The starting design is a 123-residue nanobody that sits against an SH3 domain-containing protein from an unclassified Scytonema, using all three of its complementarity-determining regions (CDRs). All structures and effects described here are computed, and none comes from a binding experiment.

Target sequence: MLGCPQYDTWYVFKNHVDIQPETSGSIAEVLVINAPSGLNVREQADTSARELGKIPNGSKVYVYGEGKDNDGLRWIQVKSNNWVASNGWVATEYLKILSVR

Starting nanobody: QVQLVESGGGLVQAGGSLRLSCAASGRTSSLYTMAWFRQAPGKEREFVAAVFRSGNTNYADSVKGRFTISRDNAKNTVFLQMNSLKPEDTAVYYCAASDKGFIQEDDSLFDYWGQGTQVTVSS

Predicted structure:
Amino acid sequence: MLGCPQYDTWYVFKNHVDIQPETSGSIAEVLVINAPSGLNVREQADTSARELGKIPNGSKVYVYGEGKDNDGLRWIQVKSNNWVASNGWVATEYLKILSVR
Amino acid sequence: QVQLVESGGGLVQAGGSLRLSCAASGRTSSLYTMAWFRQAPGKEREFVAAVFRSGNTNYADSVKGRFTISRDNAKNTVFLQMNSLKPEDTAVYYCAASDKGFIQEDDSLFDYWGQGTQVTVSS
């Protein structure tokens, strides 16, 4: 069974005809694990794409948008953060969901 | 739709081995994470092991070094090789799958479930 949505955020939005999720916000907070050398952040959802930086193992970050398939991996976007100055792509198999927005 | 069917459970003496299988059918192209969970009588269902489409794996601490998860992507089948079995491994083992590809040890984040197969480890 899927978890419930966040109560306080959803409930304060109008609960009528079409309830839109926040379009520019993160979709989840995640923990980077199983990445002892750090998690590569790539310019594109592609294992050969330029590496923009690494997010250290054990870090919490937000992920955005819809996932993408490429190179046998599932990819999701991160936005600029303490370790990478621009938006980029990370492989989801190193991300543990902490909370869903 | 995705259906998951487990097999290979049974009775085994402590120290023994079993191999569980889980066959997926239906729309299997988006199954990025496949996993095993288990539920002992009177306990909550708990994570055992997961394998991603890439072949990367994740294990609960209680089974590391004894259990090995693997998958055959062409056959849409996941396996759990259980060695050095202990009485506390006695449980119903469930196959689960998700189309998200995140590390998911919380059973609420898995979309597809099998019916379960009983594993009993006698002392």

Numbering is sequential along each chain, not by an antibody scheme, and residues belong to the binder unless assigned to the target. In CDR3, Phe102 rests on a largely hydrophobic patch of target Val30, Ile76, Thr92, Leu95 and Ile97. Its neighbours Gly101 and Ile103 hydrogen-bond to the target backbone, while Glu105 forms a salt bridge with target Lys96 and Leu109 touches target Ile97. CDR2 gathers around target Glu93, and Tyr32 of CDR1 meets target Asp69 and Arg74. Each mutant is compared with the parent sequence, meaning the best design so far.

With K100I/F102W in CDR3, predicted affinity increases greatly. Trp102 keeps the contacts of phenylalanine and also reaches target Val63, suggesting that the larger ring fills the patch more fully. Position 100 loses a positive charge near target Arg74, which it only grazes, and Tyr32 moves from target Asp69 to Glu93. The two replacements cannot be credited separately, and both are carried forward.

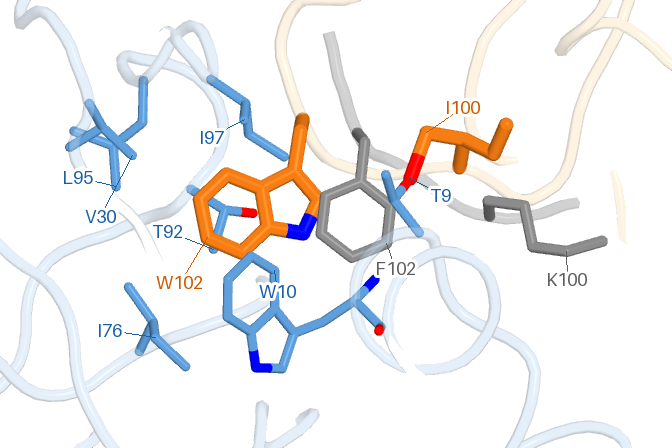
F102W and K100I with target residues including Val30, Ile76 and Leu95, the old binder overlaid on the new pose (old side chains gray, new orange, target blue). Only one of the repeated predictions is pictured each time, with dashes for its possible hydrogen bonds; the discussion ignores those that don't recur across predictions.

The L31I/N56R mutant is a poorer predicted binder and is set aside. Position 31 in CDR1 makes no lasting contact in either form. In CDR2, Asn56 only brushes target Glu93 and Tyr94, whereas arginine lies against both, adding a salt bridge and a hydrogen bond. These apparently favorable contacts do not explain the loss.

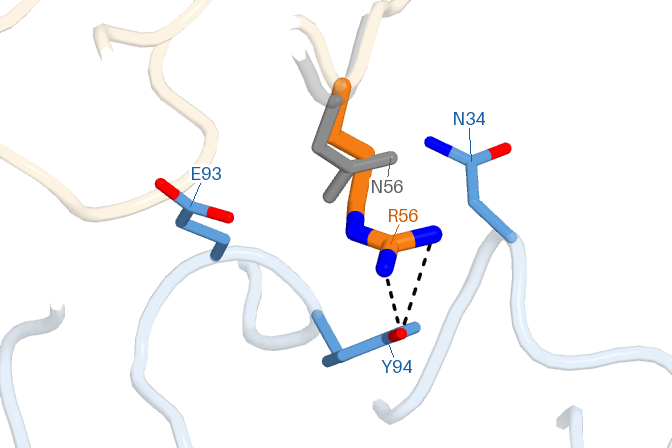
N56R beside target Asn34, Glu93 and Tyr94.

W102F/I103Y is predicted to bind far worse, so the parent sequence stands. Phe102 lacks the tryptophan's reach to target Val63 and Ile76. Tyr103 keeps the backbone hydrogen bond to target Leu95 but loses isoleucine's packing against target Glu93, Tyr94 and Leu95. A looser fit at either position could be responsible.

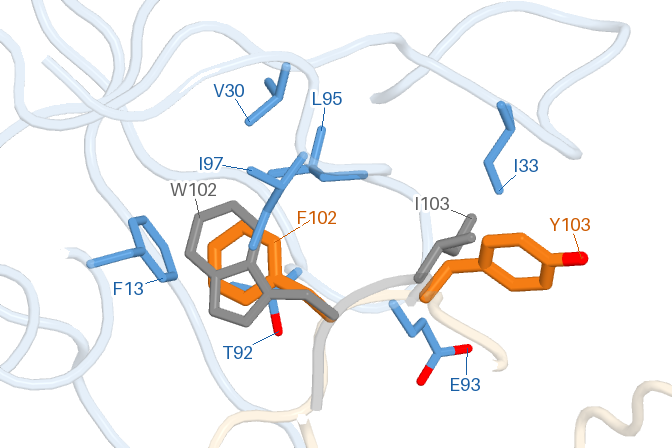
W102F and I103Y with target residues including Val30, Ile33, Leu95 and Ile97.

For L31I/Q104I, the predicted effect is positive, and this mutant becomes the parent sequence. Gln104 in CDR3 only skims target Ile97, and neither new isoleucine holds a steady contact, so the interface offers no clear reason. Since L31I is tolerated here, N56R is the likelier cause of the earlier decrease.

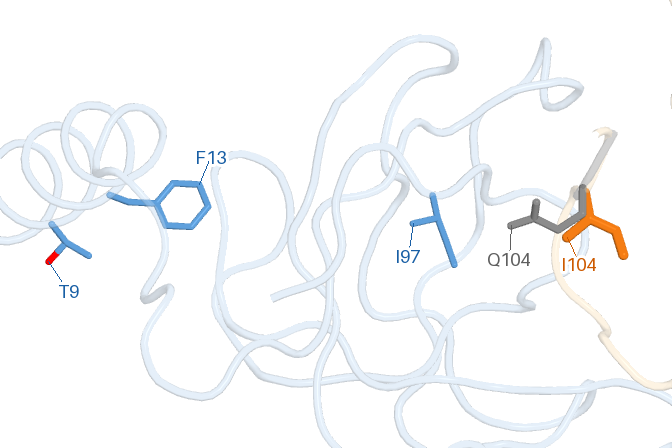
Q104I with target Thr9, Phe13 and Ile97.

Predicted affinity decreases sharply with N58S, which is not kept. In the parent sequence, Asn58 of CDR2 hydrogen-bonds to Asn34 in a target loop, and the shorter serine hardly reaches it. The pose shifts, and although the Thr57 backbone picks up target Asn34, Arg53 loses its salt bridge to target Asp69. The asparagine may therefore help to position CDR2.

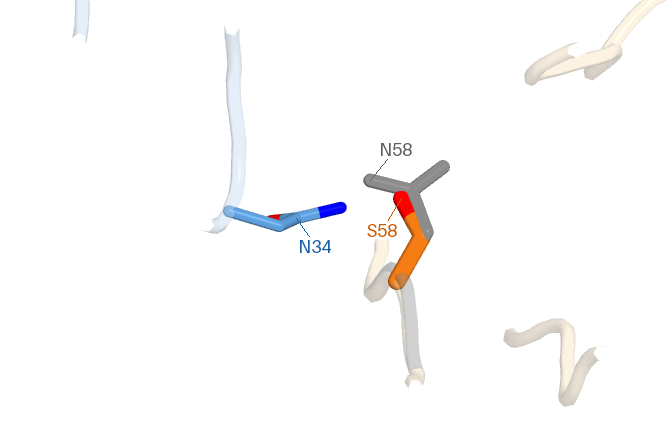
N58S and target Asn34, with the old binder overlaid on the new pose.

The G101W mutant is predicted to bind worse and is dropped. The added ring lies against target Asp69, Gly72, Leu73 and Arg74, but glycine's backbone hydrogen bond to target Glu93 disappears. The binder shifts, losing the Arg53 salt bridge and the packing of Tyr32 on target Arg74. Bulk here seems to displace more useful interactions.

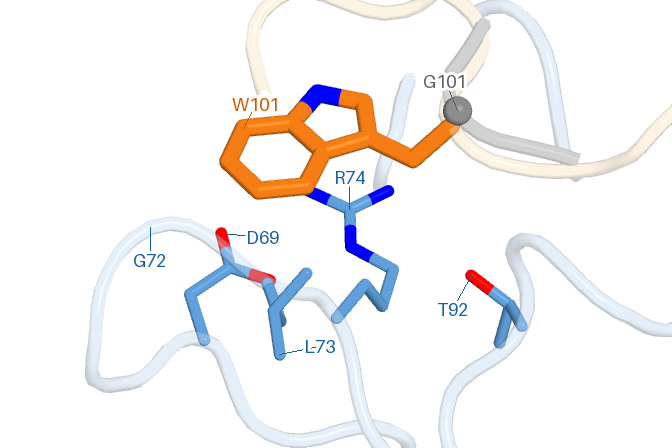
G101W with target Asp69, Gly72, Leu73, Arg74 and Thr92, the old binder overlaid on the new pose.

R53G/S54L in CDR2 has a strongly negative predicted effect, and the parent sequence is retained. The replacements remove the groups that form a salt bridge with target Asp69 and a hydrogen bond with target Glu93. Either loss may matter, but the mutant cannot be placed reliably, so its contacts are unknown.

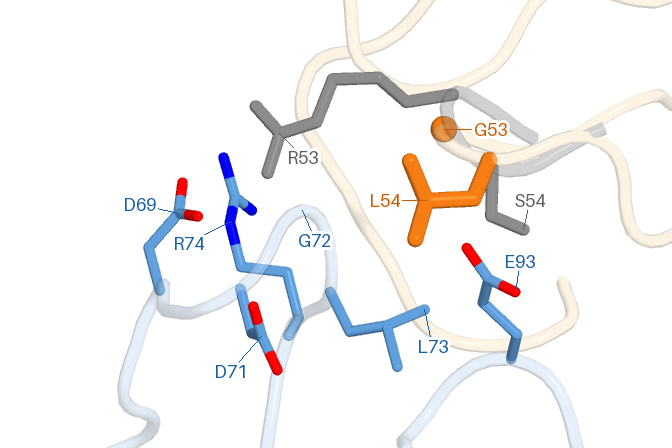
R53G and S54L overlaid on the parent pose, near target residues including Asp69, Arg74 and Glu93.

S54E alone gives a far poorer predicted binder, again without a dependable pose, and is discarded. Serine's small hydroxyl hydrogen-bonds to target Glu93. Glutamate would bring a longer, negatively charged side chain up to that carboxylate, making repulsion or crowding plausible.

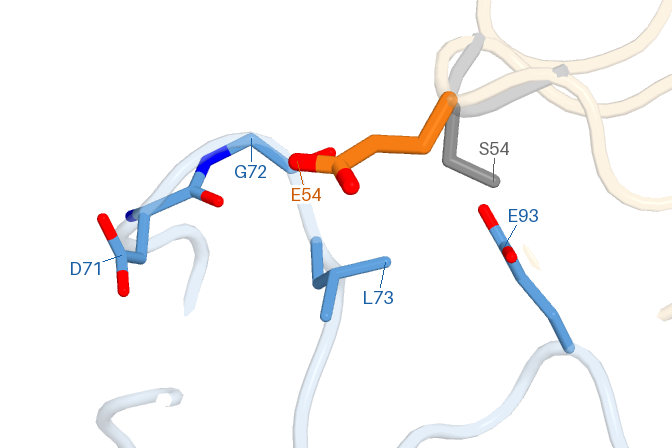
S54E overlaid on the parent pose, with target Asp71, Gly72, Leu73 and Glu93.

With W102P, predicted affinity decreases greatly, and tryptophan stays. In a shifted pose, proline touches target Phe13, Thr92, Leu95 and Ile97, but no longer Val30, Val63 or Ile76. Its small ring probably leaves much of the patch uncovered and may also distort the CDR3 backbone.

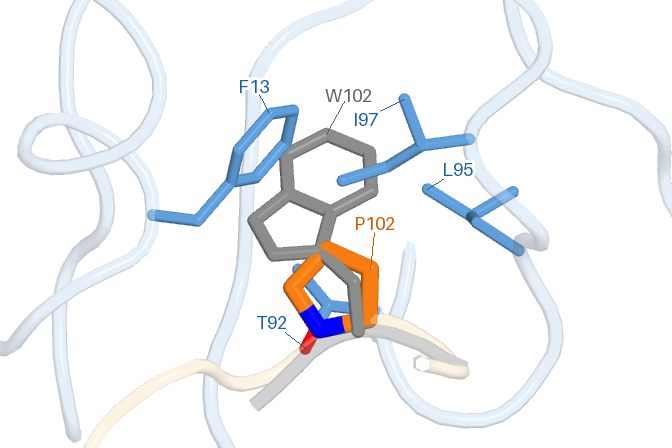
W102P with target Phe13, Thr92, Leu95 and Ile97, the old binder overlaid on the new pose.

The I103V/E105A mutant is predicted to bind much worse and is not adopted. Valine, one carbon smaller, preserves the backbone bond and most of the packing, losing only target Glu93. Alanine gives up the salt bridge to target Lys96 altogether. That is the larger chemical change, although this mutant does not isolate it.

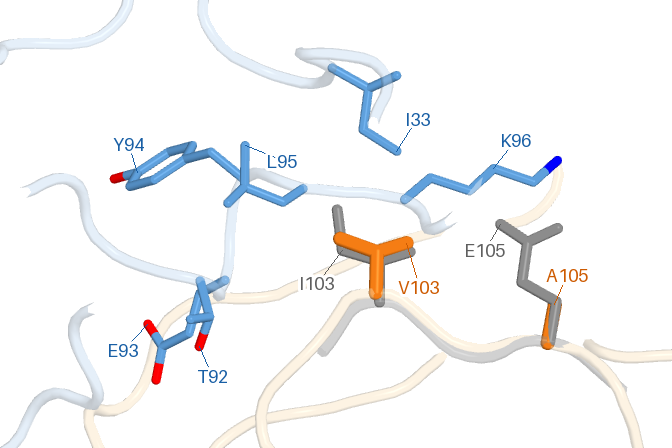
I103V and E105A with target residues including Ile33, Glu93 and Lys96, the old binder overlaid on the new pose.

For Y32D/I103S, the predicted effect is strongly negative, leaving the parent sequence in place. Tyr32 ordinarily rests against and hydrogen-bonds to target Arg74 and Glu93, while Ile103 covers target Ile33 and the stretch from Glu93 to Lys96. No reliable pose emerges for the mutant. Both replacements remove packing surface, and the aspartate might also repel target Glu93.

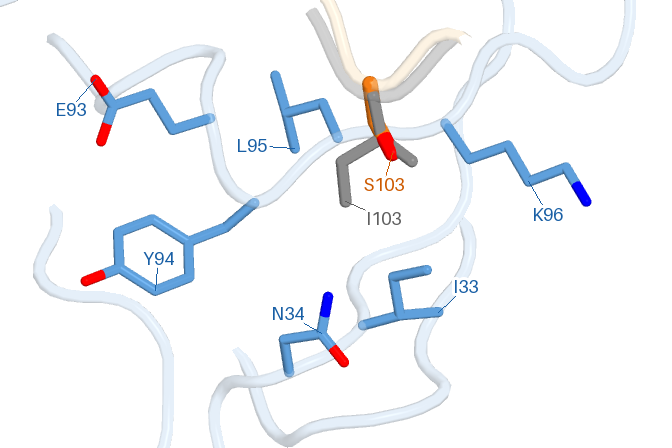
I103S overlaid on the parent pose, with target residues including Ile33, Tyr94, Leu95 and Lys96.

F52P/I103L decreases predicted affinity steeply, and neither replacement is kept. The mutant's placement is uncertain. Proline removes the aromatic CDR2 ring that lies against target Glu93 and constrains the backbone, while leucine branches differently from isoleucine and may fit less well beside target Ile33 and Leu95. Their contributions cannot be separated.

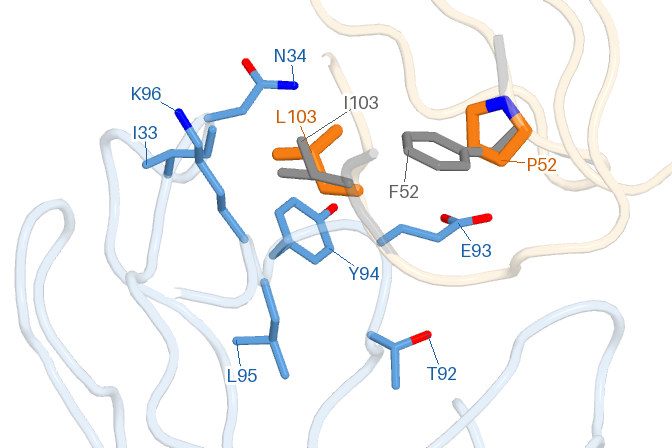
F52P and I103L with target residues including Ile33, Glu93, Tyr94 and Leu95.

L109D yields a better predicted binder and is carried forward. Although this CDR3 leucine touches target Ile97 in the starting design, it has no persistent contact in the parent sequence, and the aspartate has none either. Direct contacts do not account for the gain.

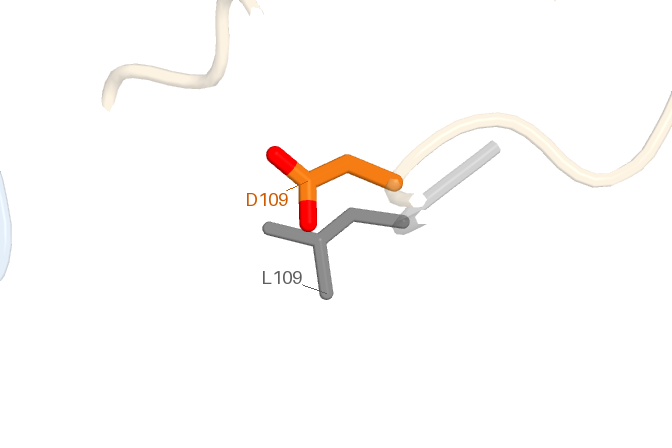
L109D, with no target residue close enough to be drawn.

With F52Y, the predicted effect is negative, so phenylalanine stays. Both rings lie against target Glu93. Elsewhere, Tyr32, Asn56 and Thr57 gain contacts, but Trp102 no longer reaches target Val63. Accommodating the added hydroxyl may loosen the fit at the hydrophobic patch.

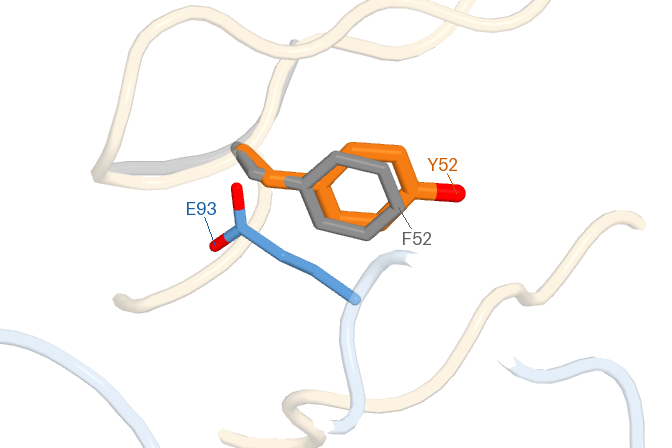
F52Y and target Glu93, with the old binder overlaid on the new pose.

The F52H/N56H mutant is predicted to bind far worse and is set aside. In the parent sequence, Phe52 rests on target Glu93 and Asn56 on target Tyr94. Histidine is smaller and more polar than the first and bulkier than the second, so either fit may suffer, but the mutant's pose is too uncertain to tell.

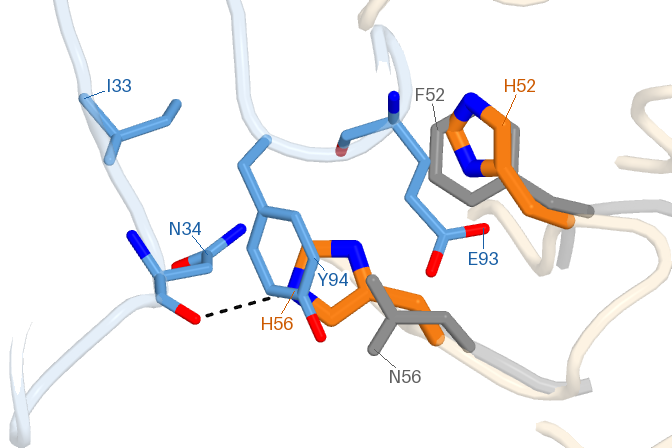
F52H and N56H with target Ile33, Asn34, Glu93 and Tyr94.

E105Y gives a much poorer predicted binder, with no trustworthy pose, and is not kept. Neutral tyrosine cannot reproduce the glutamate's salt bridge to target Lys96. Together with the earlier mutant containing E105A, this suggests that the negative charge matters here.

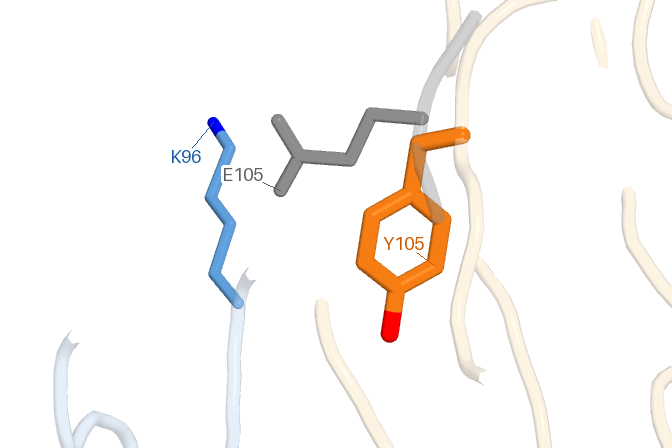
E105Y overlaid on the parent pose, with target Lys96.

The best design overall carries L31I/K100I/F102W/Q104I/L109D. It is predicted to bind far better than the starting design, and its interface is modelled with confidence.

Final nanobody: QVQLVESGGGLVQAGGSLRLSCAASGRTSSIYTMAWFRQAPGKEREFVAAVFRSGNTNYADSVKGRFTISRDNAKNTVFLQMNSLKPEDTAVYYCAASDIGWIIEDDSDFDYWGQGTQVTVSS

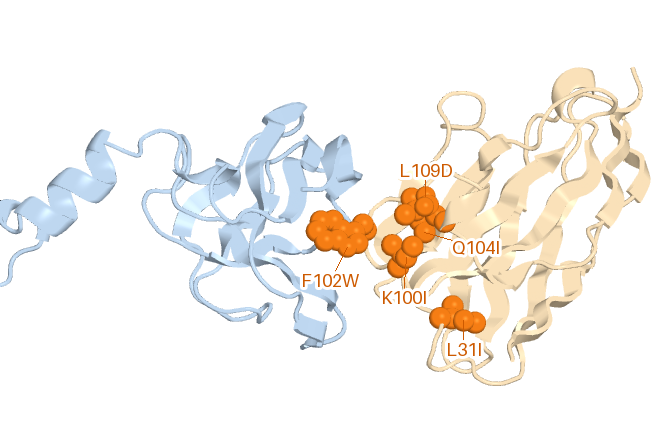
The whole final complex, with the target pale blue, the binder pale orange and the side chains that differ from the start as orange spheres.

Against this target, the predictions favor a CDR3 that combines hydrophobic packing with backbone hydrogen bonds. A large aromatic at 102, tryptophan among those tried, covers target Val30, Val63, Ile76, Thr92, Leu95 and Ile97. Gly101 and Ile103 pair with the target backbone on either side, and an acidic side chain at 105 meets target Lys96. Around this core, the favored design keeps aromatic Tyr32 and Phe52 and small, polar Ser54 at target Glu93, with Arg53 reaching target Asp69, Asn58 target Asn34 and Asp99 target Arg74. The case for Tyr32, Arg53 and Ile103 rests on double mutants, and Asp99 is untested. The predictions disfavor bulk at 101, proline at 102, loss of the charge at 105, glutamate at 54, serine at 58, probably larger side chains at 56, and even an added hydroxyl at 52.